# Shaping a nanobody interface against a Xanthomonas XVIPCD protein

Target sequence: MAAERAKTGEAPPRAHSPEYLVALARIQRITAAIENGDRETLRKEGEAFTNSPRGQAIMAQARAIVQREEQERARQEAQRPPRDPREAGHPDHALNQSIRAQVERLHTRNGICPTNKTLDHLTASVALNARESGLARVDQLHFNADKSAIVAEKKSDGSDFLPRFSSTNIQQAMQTPPEQAYQRMADETQRQADVQQMIQQQMAQSRQGPSQGR

Starting nanobody sequence: QVQLVESGGGLVQAGGSLRLSCAASGRTDNINAMGWFRQAPGKEREFVAAIYSIFGSTYYADSVKGRFTISRDNAKNTVYLQMNSLKPEDTAVYYCAADFQTTGELQFKPVYRYWGQGTQVTVSS

Predicted complex (target, then binder):
């Protein structure tokens, strides 16, 4: 029923506008030209459309739509939270970049030219292991004696009397995708926050009475 | 991943001694804190003793100071609890615990992410 009404010209007003009827006639001419191999008609219809005010307006509108969609997609991508420490804006980005530079220097001063894959894998696992061991920063990296592991050191200072260390097995790090190591680092960050909250609750209970202290 | 296995529990008369052992395996290179907790029936798990690997610093609950000694063999990744002058109130399941952190408040159970299955110590009067 709706299809027969559209054929009789009772379709929605935009389907029956003068511009729509002209466009339909053009489509019919182009279809026939394709079926008949009429290249001259196809060329003329293409030139007429391209040169017409309506054709230029449609092309400008299409470009504007595409450009608006590209701008919206770019805006949404820029607003997403950083996925892991490799991305600027992540809370651990500075730590990650510091460790990456140190991994590279450790290799080059030992006569090794590391690949980007090596840097990516080692950086992620060193960052994970440093977080697990409670290092807020890494002051220096060392190879162990047989170069099977990298030892991260946080040196003592005026605010933290004790030096701190973490160890990263190199073979294990190279077998661990960086994305997996960064996910485990994020999980560890959350675990440490939860642990601190539990400790603070336990300390508050100890202050409130003897039955809570022991 | 770290696995902890306790041994050395048993039945002993008051005034006697036992030595507990806890062997660690897996990712042991980063184990920096190891400790013992105990749980008597109907009570919460309580801190007994802990040791840091880097400096060998030891910590004890007041109830066991002077009677218990914690020690560690880094080559074997094993921690020991020497328990002397045992009392009936020392009767409990003793749990080994470990963590990678080099700092923190080792008396608090949430600090430790790895736990053994426990070993029973029974002190008869």
């Amino acid at each position: 029923m709706a299809a027969e009404r559209a054929k009789t010209g009772e379709a929605p007003p935009r389907a029956h506008s003068p511009e729509y009827l002209v466009a339909l006639a053009r489509i019919q001419r182009i279809t026939a030209a394709i079926e008949n191999g009429d290249r001259e008609t196809l060329r003329k219809e293409g030139e007429a459309f391209t040169n017409s005010p309506r054709g230029q307006a449609i092309m400008a509108q299409a470009r504007a739509i595409v450009q608006r969609e590209e701008q919206e997609r770019a805006r949404q991508e820029a607003q997403r939270p950083p996925r892991d420490p490799r991305e600027a804006g992540h809370p651990d980005h500075a730590l990650n970049q510091s460790i990456r530079a140190q991994v590279e220097r450790l290799h080059t001063r030992n006569g090794i030219c590391p690949t980007n894959k090596t840097l990516d894998h080692l950086t992620a696992s060193v960052a994970l292991n440093a977080r697990e061991s409670g290092l807020a920063r890494v002051d220096q990296l060392h190879f162990n004696a047989d170069k099977s592991a990298i030892v991260a050191e946080k040196k003592s200072d005026g605010s933290d009397f004790l030096p701190r260390f973490s160890s990263t097995n190199i073979q294990q790090a190279m077998q661990t995708p960086p994305e997996q190591a960064y996910q485990r680092m994020a999980d560890e960050t959350q675990r440490q926050a939860d642990v601190q909250q539990m400790i603070q609750q336990q300390m508050a209970q100890s202050r409130q009475g003897p039955s809570q202290g022991r | 991943q770290v696995q902890l296995v306790e041994s050395g529990g048993g039945l002993v008369q008051a005034g006697g001694s036992l030595r507990l052992s806890c062997a660690a395996s897996g990712r042991t290179d980063n184990i920096n804190a190891m400790g013992w907790f105990r749980q008597a029936p109907g009570k919460e798990r309580e801190f007994v003793a802990a040791i840091y690997s880097i400096f060998g610093s030891t910590y004890y609950a007041d109830s066991v100071k002077g009677r218990f000694t914690i020690s560690r063999d880094n080559a074997k990744n094993t921690v020991y609890l020497q328990m002397n002058s045992l009392k009936p109130e020392d009767t409990a399941v003793y749990y080994c615990a470990a963590d990678f952190q080099t700092t923190g408040e080792l008396q608090f159970k949430p600090v430790y992410r790895y736990w053994g299955q426990g070993t029973q110590v029974t002190v008869s009067s």

The target was an XVIPCD domain-containing protein from *Xanthomonas albilineans*. Its site comprised a polar patch around Glu132, Ser133 and Glu188, a loop and strand from Leu162 to Ser167, and a largely hydrophobic helix face bearing Val195, Met198, Ile199, Gln202 and Met203. Numbering is sequential along each chain: residues named here above 125 are the target's, and the rest are the binder's.

All structures and binding effects were model predictions, which experiments might not bear out. Each round mutated the best design so far, called the working design.

## The polar patch and its aromatic flanks

Round 1 changed Thr102 to Lys, Phe108 to Tyr and Arg113 to Asn. Thr102 had grazed the target strand, Phe108 had rested on the helix, and Arg113 had formed salt bridges with Glu132 and Glu188. The predicted outcome, against the starting design, was a large loss. No reliable pose emerged, perhaps because those bridges were gone.

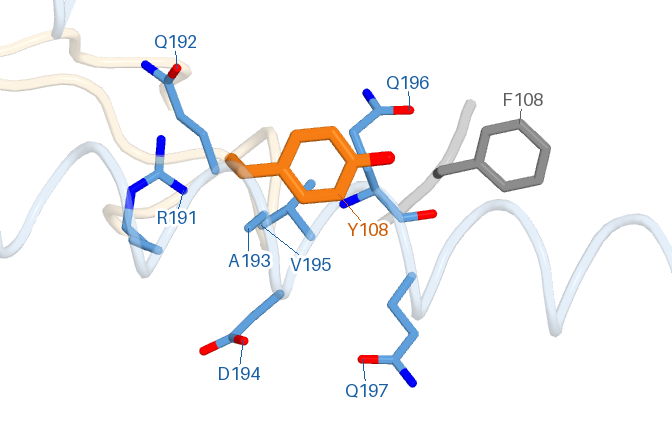
Phe108 to Tyr is overlaid on the earlier pose near target Gln192, Val195 and Gln196, with the old side chain gray, the new orange and the target blue. Throughout, dashed lines are the polar contacts of just the one model drawn; the text counts only contacts that most of the models share.

Round 2 changed Asp29 to Glu, Phe55 to Leu, Thr102 to Leu and the bridging Arg113 to Thr. Asp29 and Thr102 had brushed the strand, while Phe55 had covered target Leu162 and Pro163. These mutations would probably compromise binding severely. The binder could not be placed confidently, and the missing positive charge was again a suspect.

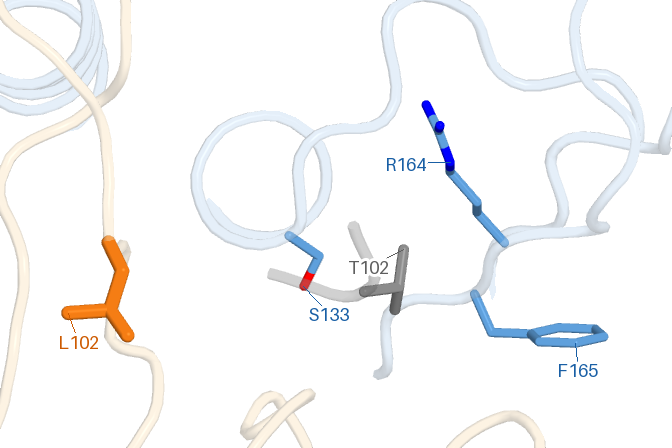
Thr102 to Leu is overlaid on the earlier pose near target Ser133, Arg164 and Phe165.

Round 3 changed Ala33 to Val, outside the contacts, Phe55 to Tyr, on the target loop, and Phe108 to Tyr, on the helix. Computed binding showed a gain, and this became the working design. Both rings kept their partners and Val33 made no steady contact, leaving the gain unexplained.

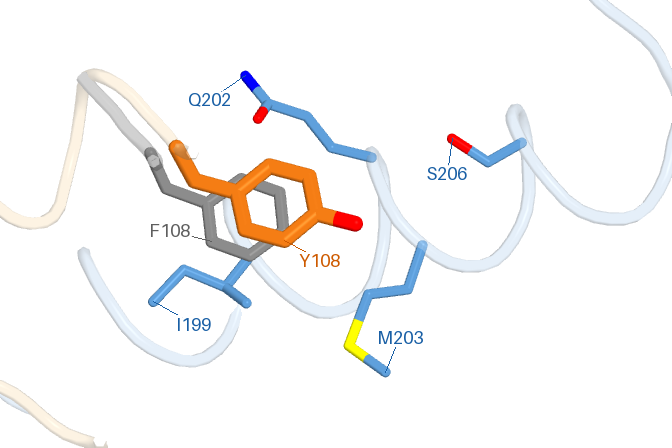
Phe108 to Tyr appears beside target Ile199, Gln202 and Met203.

## Around target Ser133

Round 4 changed Phe100 to Asn and Pro110 to Val. Phe100 had lain against target Glu132, and Pro110 against Val195 and Met198. Relative to the working design, the variant was predicted to bind better and was kept. Asn100 still met Glu132, and Val110 met Met198. Thr102 gained a hydrogen bond to the Ser133 backbone, while Arg27 lost its bonds to Asn129 and Glu132. A small amide may have suited this acidic spot better than a ring, though neither mutation was tested alone.

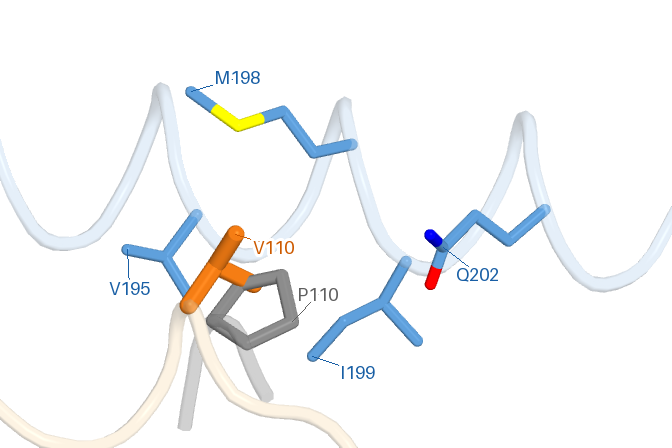
Pro110 to Val appears beside target Val195 and Met198.

Round 5 changed Asn32 to His, Ser57 to Asn and Gln101 to Met. Asn32 and Gln101 had only skimmed target Ser133 and its surroundings, and Ser57 had no steady partner. According to the prediction, the binder now held the target better, and all three were retained. His32 hydrogen-bonded to Ser133 and the Phe165 backbone, Met101 settled against Ser133 and Gly134, and Asn57 brushed Leu162. The Asn100 backbone also bonded to Ser133. Turning glancing contacts into firm ones probably helped.

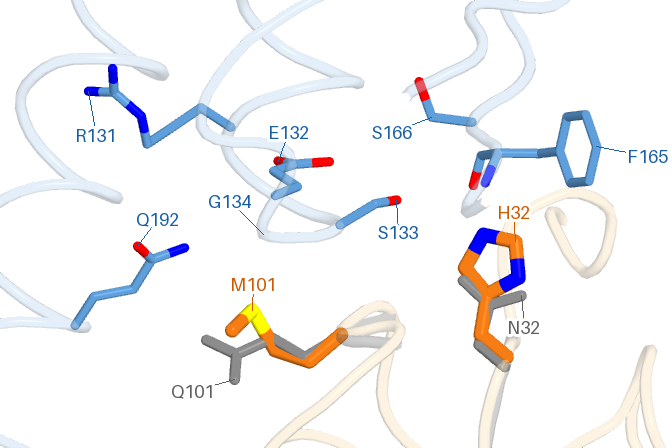
Gln101 to Met and Asn32 to His appear with target Ser133, Gly134 and Phe165.

## The helix face and the CDR3 loop

Round 6 changed Arg27 to Trp, Asn57 to Tyr and Tyr108 to Val. Arg27 had touched target Gln172, Asn57 had grazed Leu162, and Tyr108 had covered Ile199 and Gln202. Predicted affinity fell sharply. In a shifted pose, Trp27 met Asn169 and Val108 scarcely reached Ile199, suggesting that valine was too short to replace a ring.

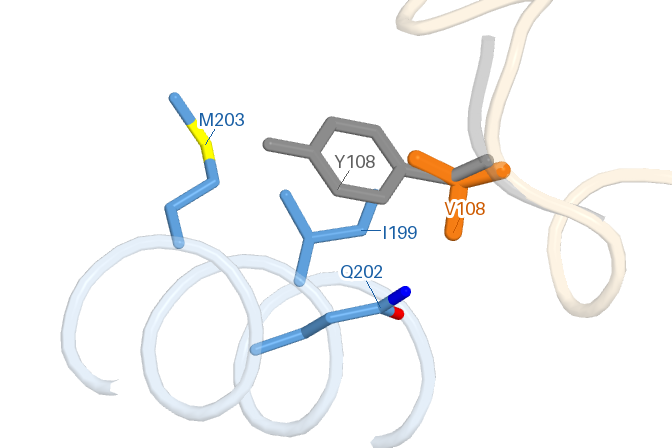
Tyr108 to Val appears beside target Ile199, Gln202 and Met203.

Round 7 changed Asp99 to Thr and Glu105 to Tyr. Asp99 had skimmed target Arg191, and Glu105 had leaned on Ile199. The modelled outcome was a large loss. Tyr105 reached both Ile199 and Met203, but Thr99 had no steady partner, and the binder moved. Although Arg27 regained its original bonds, Asn30 and His32 lost theirs to the strand backbone, which may have outweighed the added packing.

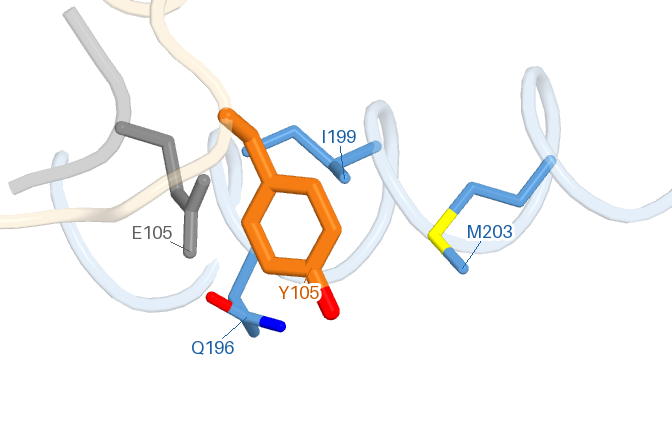
Glu105 to Tyr appears beside target Gln196, Ile199 and Met203.

Round 8 changed Gly104 to Arg, Glu105 to Tyr and Tyr108 to Phe. Gly104 had lacked a partner, while the others had shared target Ile199. Binding would probably be about the same, so the working design stood. Both new rings reached Met203 and Arg104 grazed Ser159, but lost contacts with Glu132 and Ser133 may have offset any benefit.

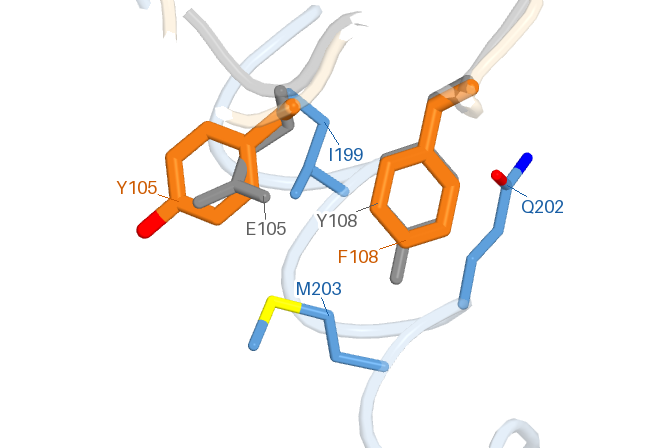
Tyr108 to Phe and Glu105 to Tyr appear with target Ile199, Gln202 and Met203.

Round 9 changed Asn100 to Gln, Thr102 to Ile, Gly104 to Arg and Glu105 to Asp. Asn100 and Thr102 had bonded to target Ser133, Thr102 also to Arg164, and Glu105 had touched Ile199. Computed binding showed a heavy loss. Without a dependable pose, no single cause could be identified.

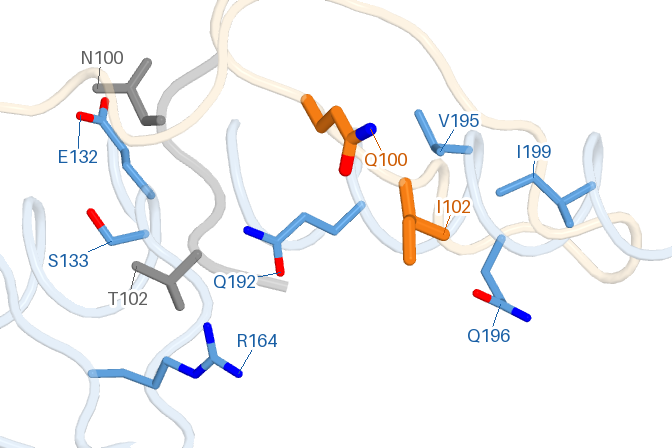
Thr102 to Ile and Asn100 to Gln are overlaid on the earlier pose near target Glu132, Ser133 and Arg164.

Round 10 changed Thr103 to Gly and Val110 to Glu, replacing residues that had rested on target Arg164 and Met198, respectively. The variant was predicted to bind far worse. Gly103 hardly reached Arg164, and Glu110 lay against Val195 and Met198. Glycine may have loosened the loop, and a charge on hydrophobic surface was probably costly.

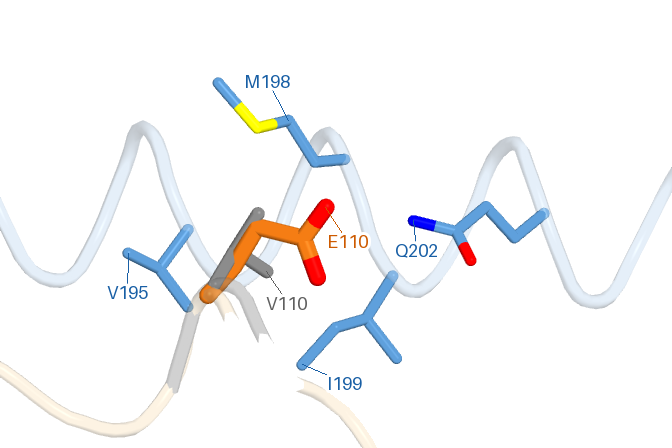
Val110 to Glu appears beside target Val195 and Met198.

Round 11 changed Tyr55 to Ile, Glu105 to Pro and Val110 to Glu. Tyr55 had covered the target loop and bonded to the Pro163 backbone, while the others had lain on the helix. The prediction made the binder much worse at holding the target. The pose shifted, Ile55 met Asp160 and Phe161, and bonds to Ser133 disappeared. Glu110 bonded to Gln202 but still faced hydrophobic neighbours, plausibly compounding the loss of the ring.

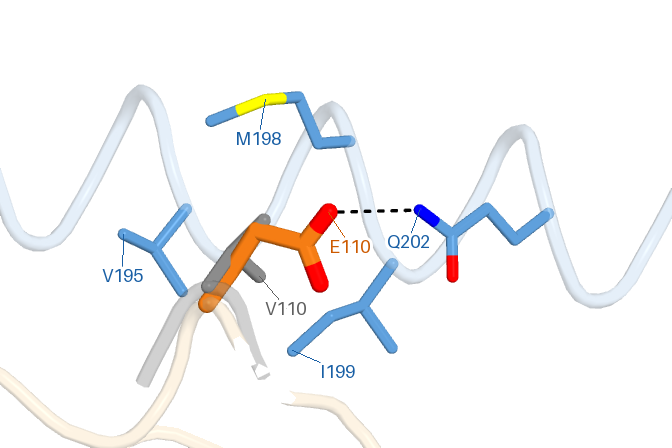
Val110 to Glu appears with target Val195, Met198 and Gln202.

Round 12 changed Asn100 to Gly and Tyr108 to Val. Asn100 had engaged target Glu132 and Ser133, and Tyr108 the helix. Expected affinity dropped steeply. No credible pose was found, possibly because side chains were trimmed at two separate patches.

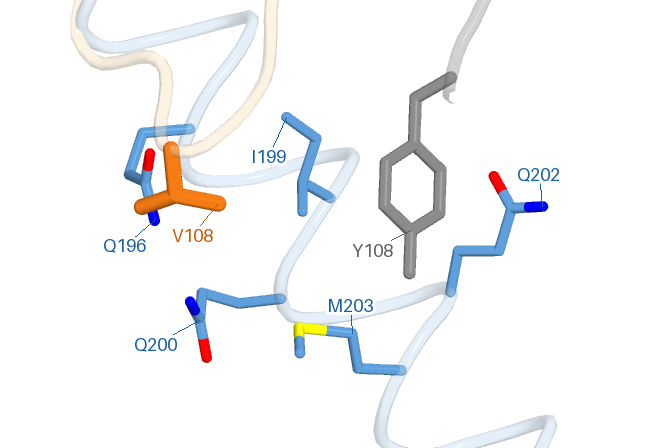
Tyr108 to Val is overlaid on the earlier pose near target Ile199 and Gln202.

## Across the polar patch, strand and helix

Round 13 changed Asn100 to Tyr, Thr103 to Ala and Arg113 to Gln. Asn100 had touched target Glu132, Thr103 had touched Arg164, and Arg113 had linked Glu188 with the Glu132 backbone. The predicted outcome was a large loss. In an altered pose, Tyr100 stayed on Glu132, the Ala103 backbone bonded to Gln196, and Gln113 bonded to Arg191. These contacts apparently could not replace the salt bridge and lost bonds to Ser133 and Phe165.

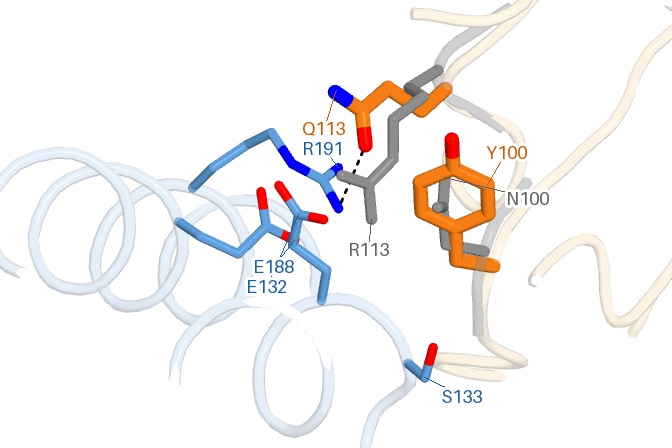
Arg113 to Gln and Asn100 to Tyr appear with target Glu132, Glu188 and Arg191.

Round 14 changed Tyr52 to Ile, Thr102 to Ile, Glu105 to Tyr and Tyr108 to Phe. Tyr52 had no steady partner, Thr102 had held target Ser133 and Arg164, and the others had shared Ile199. Binding was expected to improve, and the variant became the working design. Both rings extended to Met203 and Ile102 retained Arg164, although Asn100 and Thr103 lost contacts and Ile52 made none. The same rings had brought only parity in round 8, so the difference presumably lay in the isoleucines or in keeping Gly104.

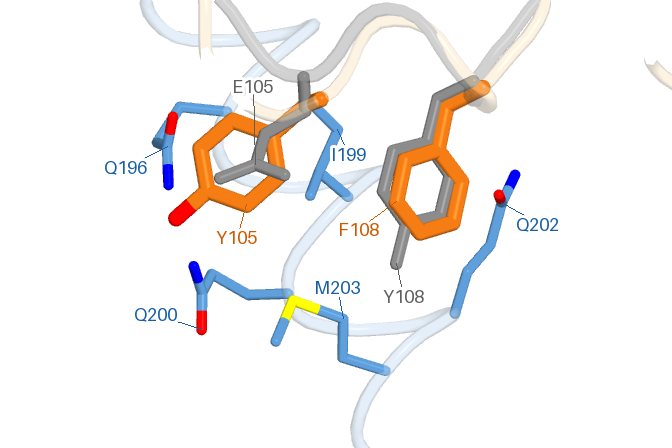
Tyr108 to Phe and Glu105 to Tyr appear beside target Ile199, Gln202 and Met203.

Round 15 changed Arg27 to His, Asn30 to Tyr, Ile102 to Trp and Val110 to Trp. Arg27 had touched target Gln172, Asn30 and Ile102 the strand, and Val110 the helix. Modelled binding showed a severe loss. Trp110 spread along the helix, but the binder shifted, Tyr30 moved to the polar patch, and His27 and Trp102 lacked steady partners. The added bulk probably did not fit the earlier arrangement.

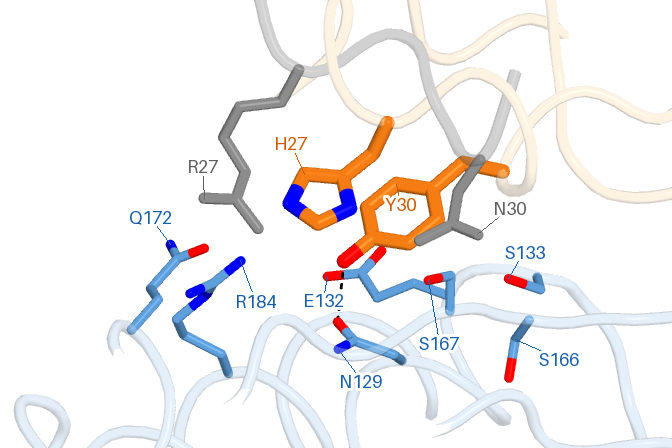
Asn30 to Tyr and Arg27 to His appear with target Asn129, Glu132, Ser167 and Gln172.

Round 16 changed Asn30 to Ser and Tyr105 to Phe. Asn30 had lain on target Ser166 and Ser167, bonding to the latter's backbone, and Tyr105 had covered Ile199 and Met203. The variant was predicted to bind worse. Phe105 kept its partners, whereas Ser30 merely brushed Ser133 and Asp29 took up Ser167. The shortened side chain at position 30 thus seemed the likelier cause.

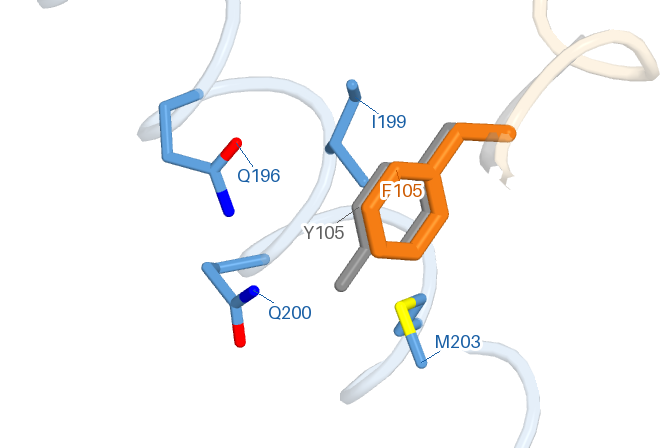
Tyr105 to Phe appears beside target Ile199 and Met203.

Round 17 changed Tyr55 to Phe, Ile102 to Leu, Tyr105 to Met and Arg113 to Phe. These had engaged the target's loop, strand, helix and polar patch, respectively. According to the prediction, the binder's hold weakened greatly. No trustworthy pose remained, and losing the Glu188 salt bridge was one plausible contributor.

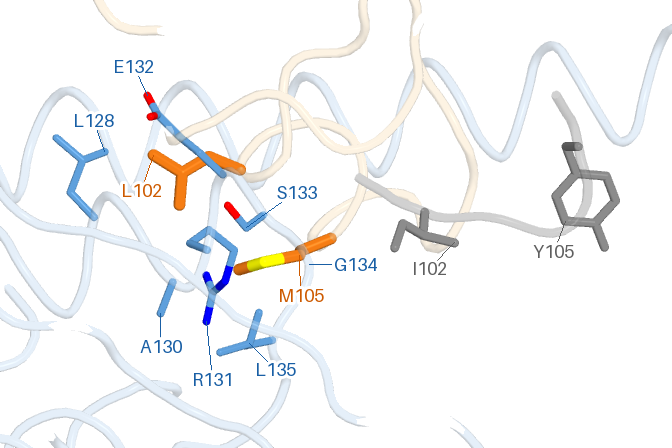
Tyr105 to Met and Ile102 to Leu are overlaid on the earlier pose near target Glu132, Ser133 and Gly134.

## The whole interface

The best design came from round 14 and carried forward rounds 3, 4 and 5, except that position 108 had returned to Phe. It was predicted to bind far better than the start.

Final sequence: QVQLVESGGGLVQAGGSLRLSCAASGRTDNIHVMGWFRQAPGKEREFVAAIISIYGNTYYADSVKGRFTISRDNAKNTVYLQMNSLKPEDTAVYYCAADNMITGYLQFKVVYRYWGQGTQVTVSS

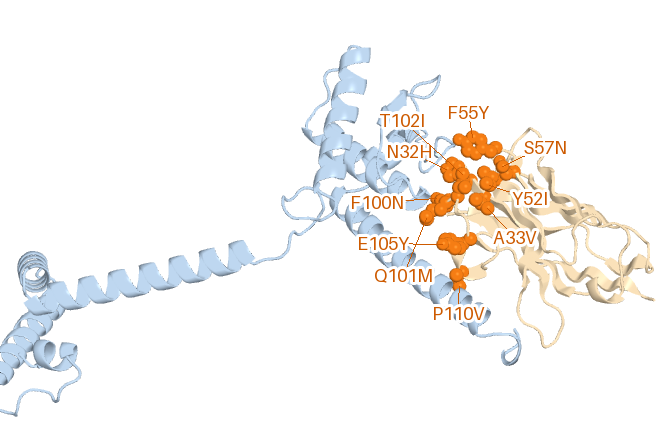
The final complex is shown with the target pale blue, the binder pale orange and side chains differing from the start as orange spheres.

On the target helix, the predictions favored aromatic rings at binder positions 105 and 108 and a compact hydrophobic residue at 110. Along the loop and strand, they favored hydrogen bonds to the target backbone from Asn30, His32 and Tyr55, supported by packing from Ile54 and Ile102. At the polar patch, they favored Met101 against Ser133 and Gly134, and a positive Arg113 paired with Glu188 despite the nearby target Arg191.

The predictions disfavored every variant that replaced Arg113, as well as those with Val at 108, Glu or Trp at 110, an aliphatic residue at 55, or a substitute for Asn30. Because mutations always came in groups, these preferences remained inferences. Every shift in pose accompanied a large predicted loss, so the designs that fared best added contacts while leaving the binder seated as before.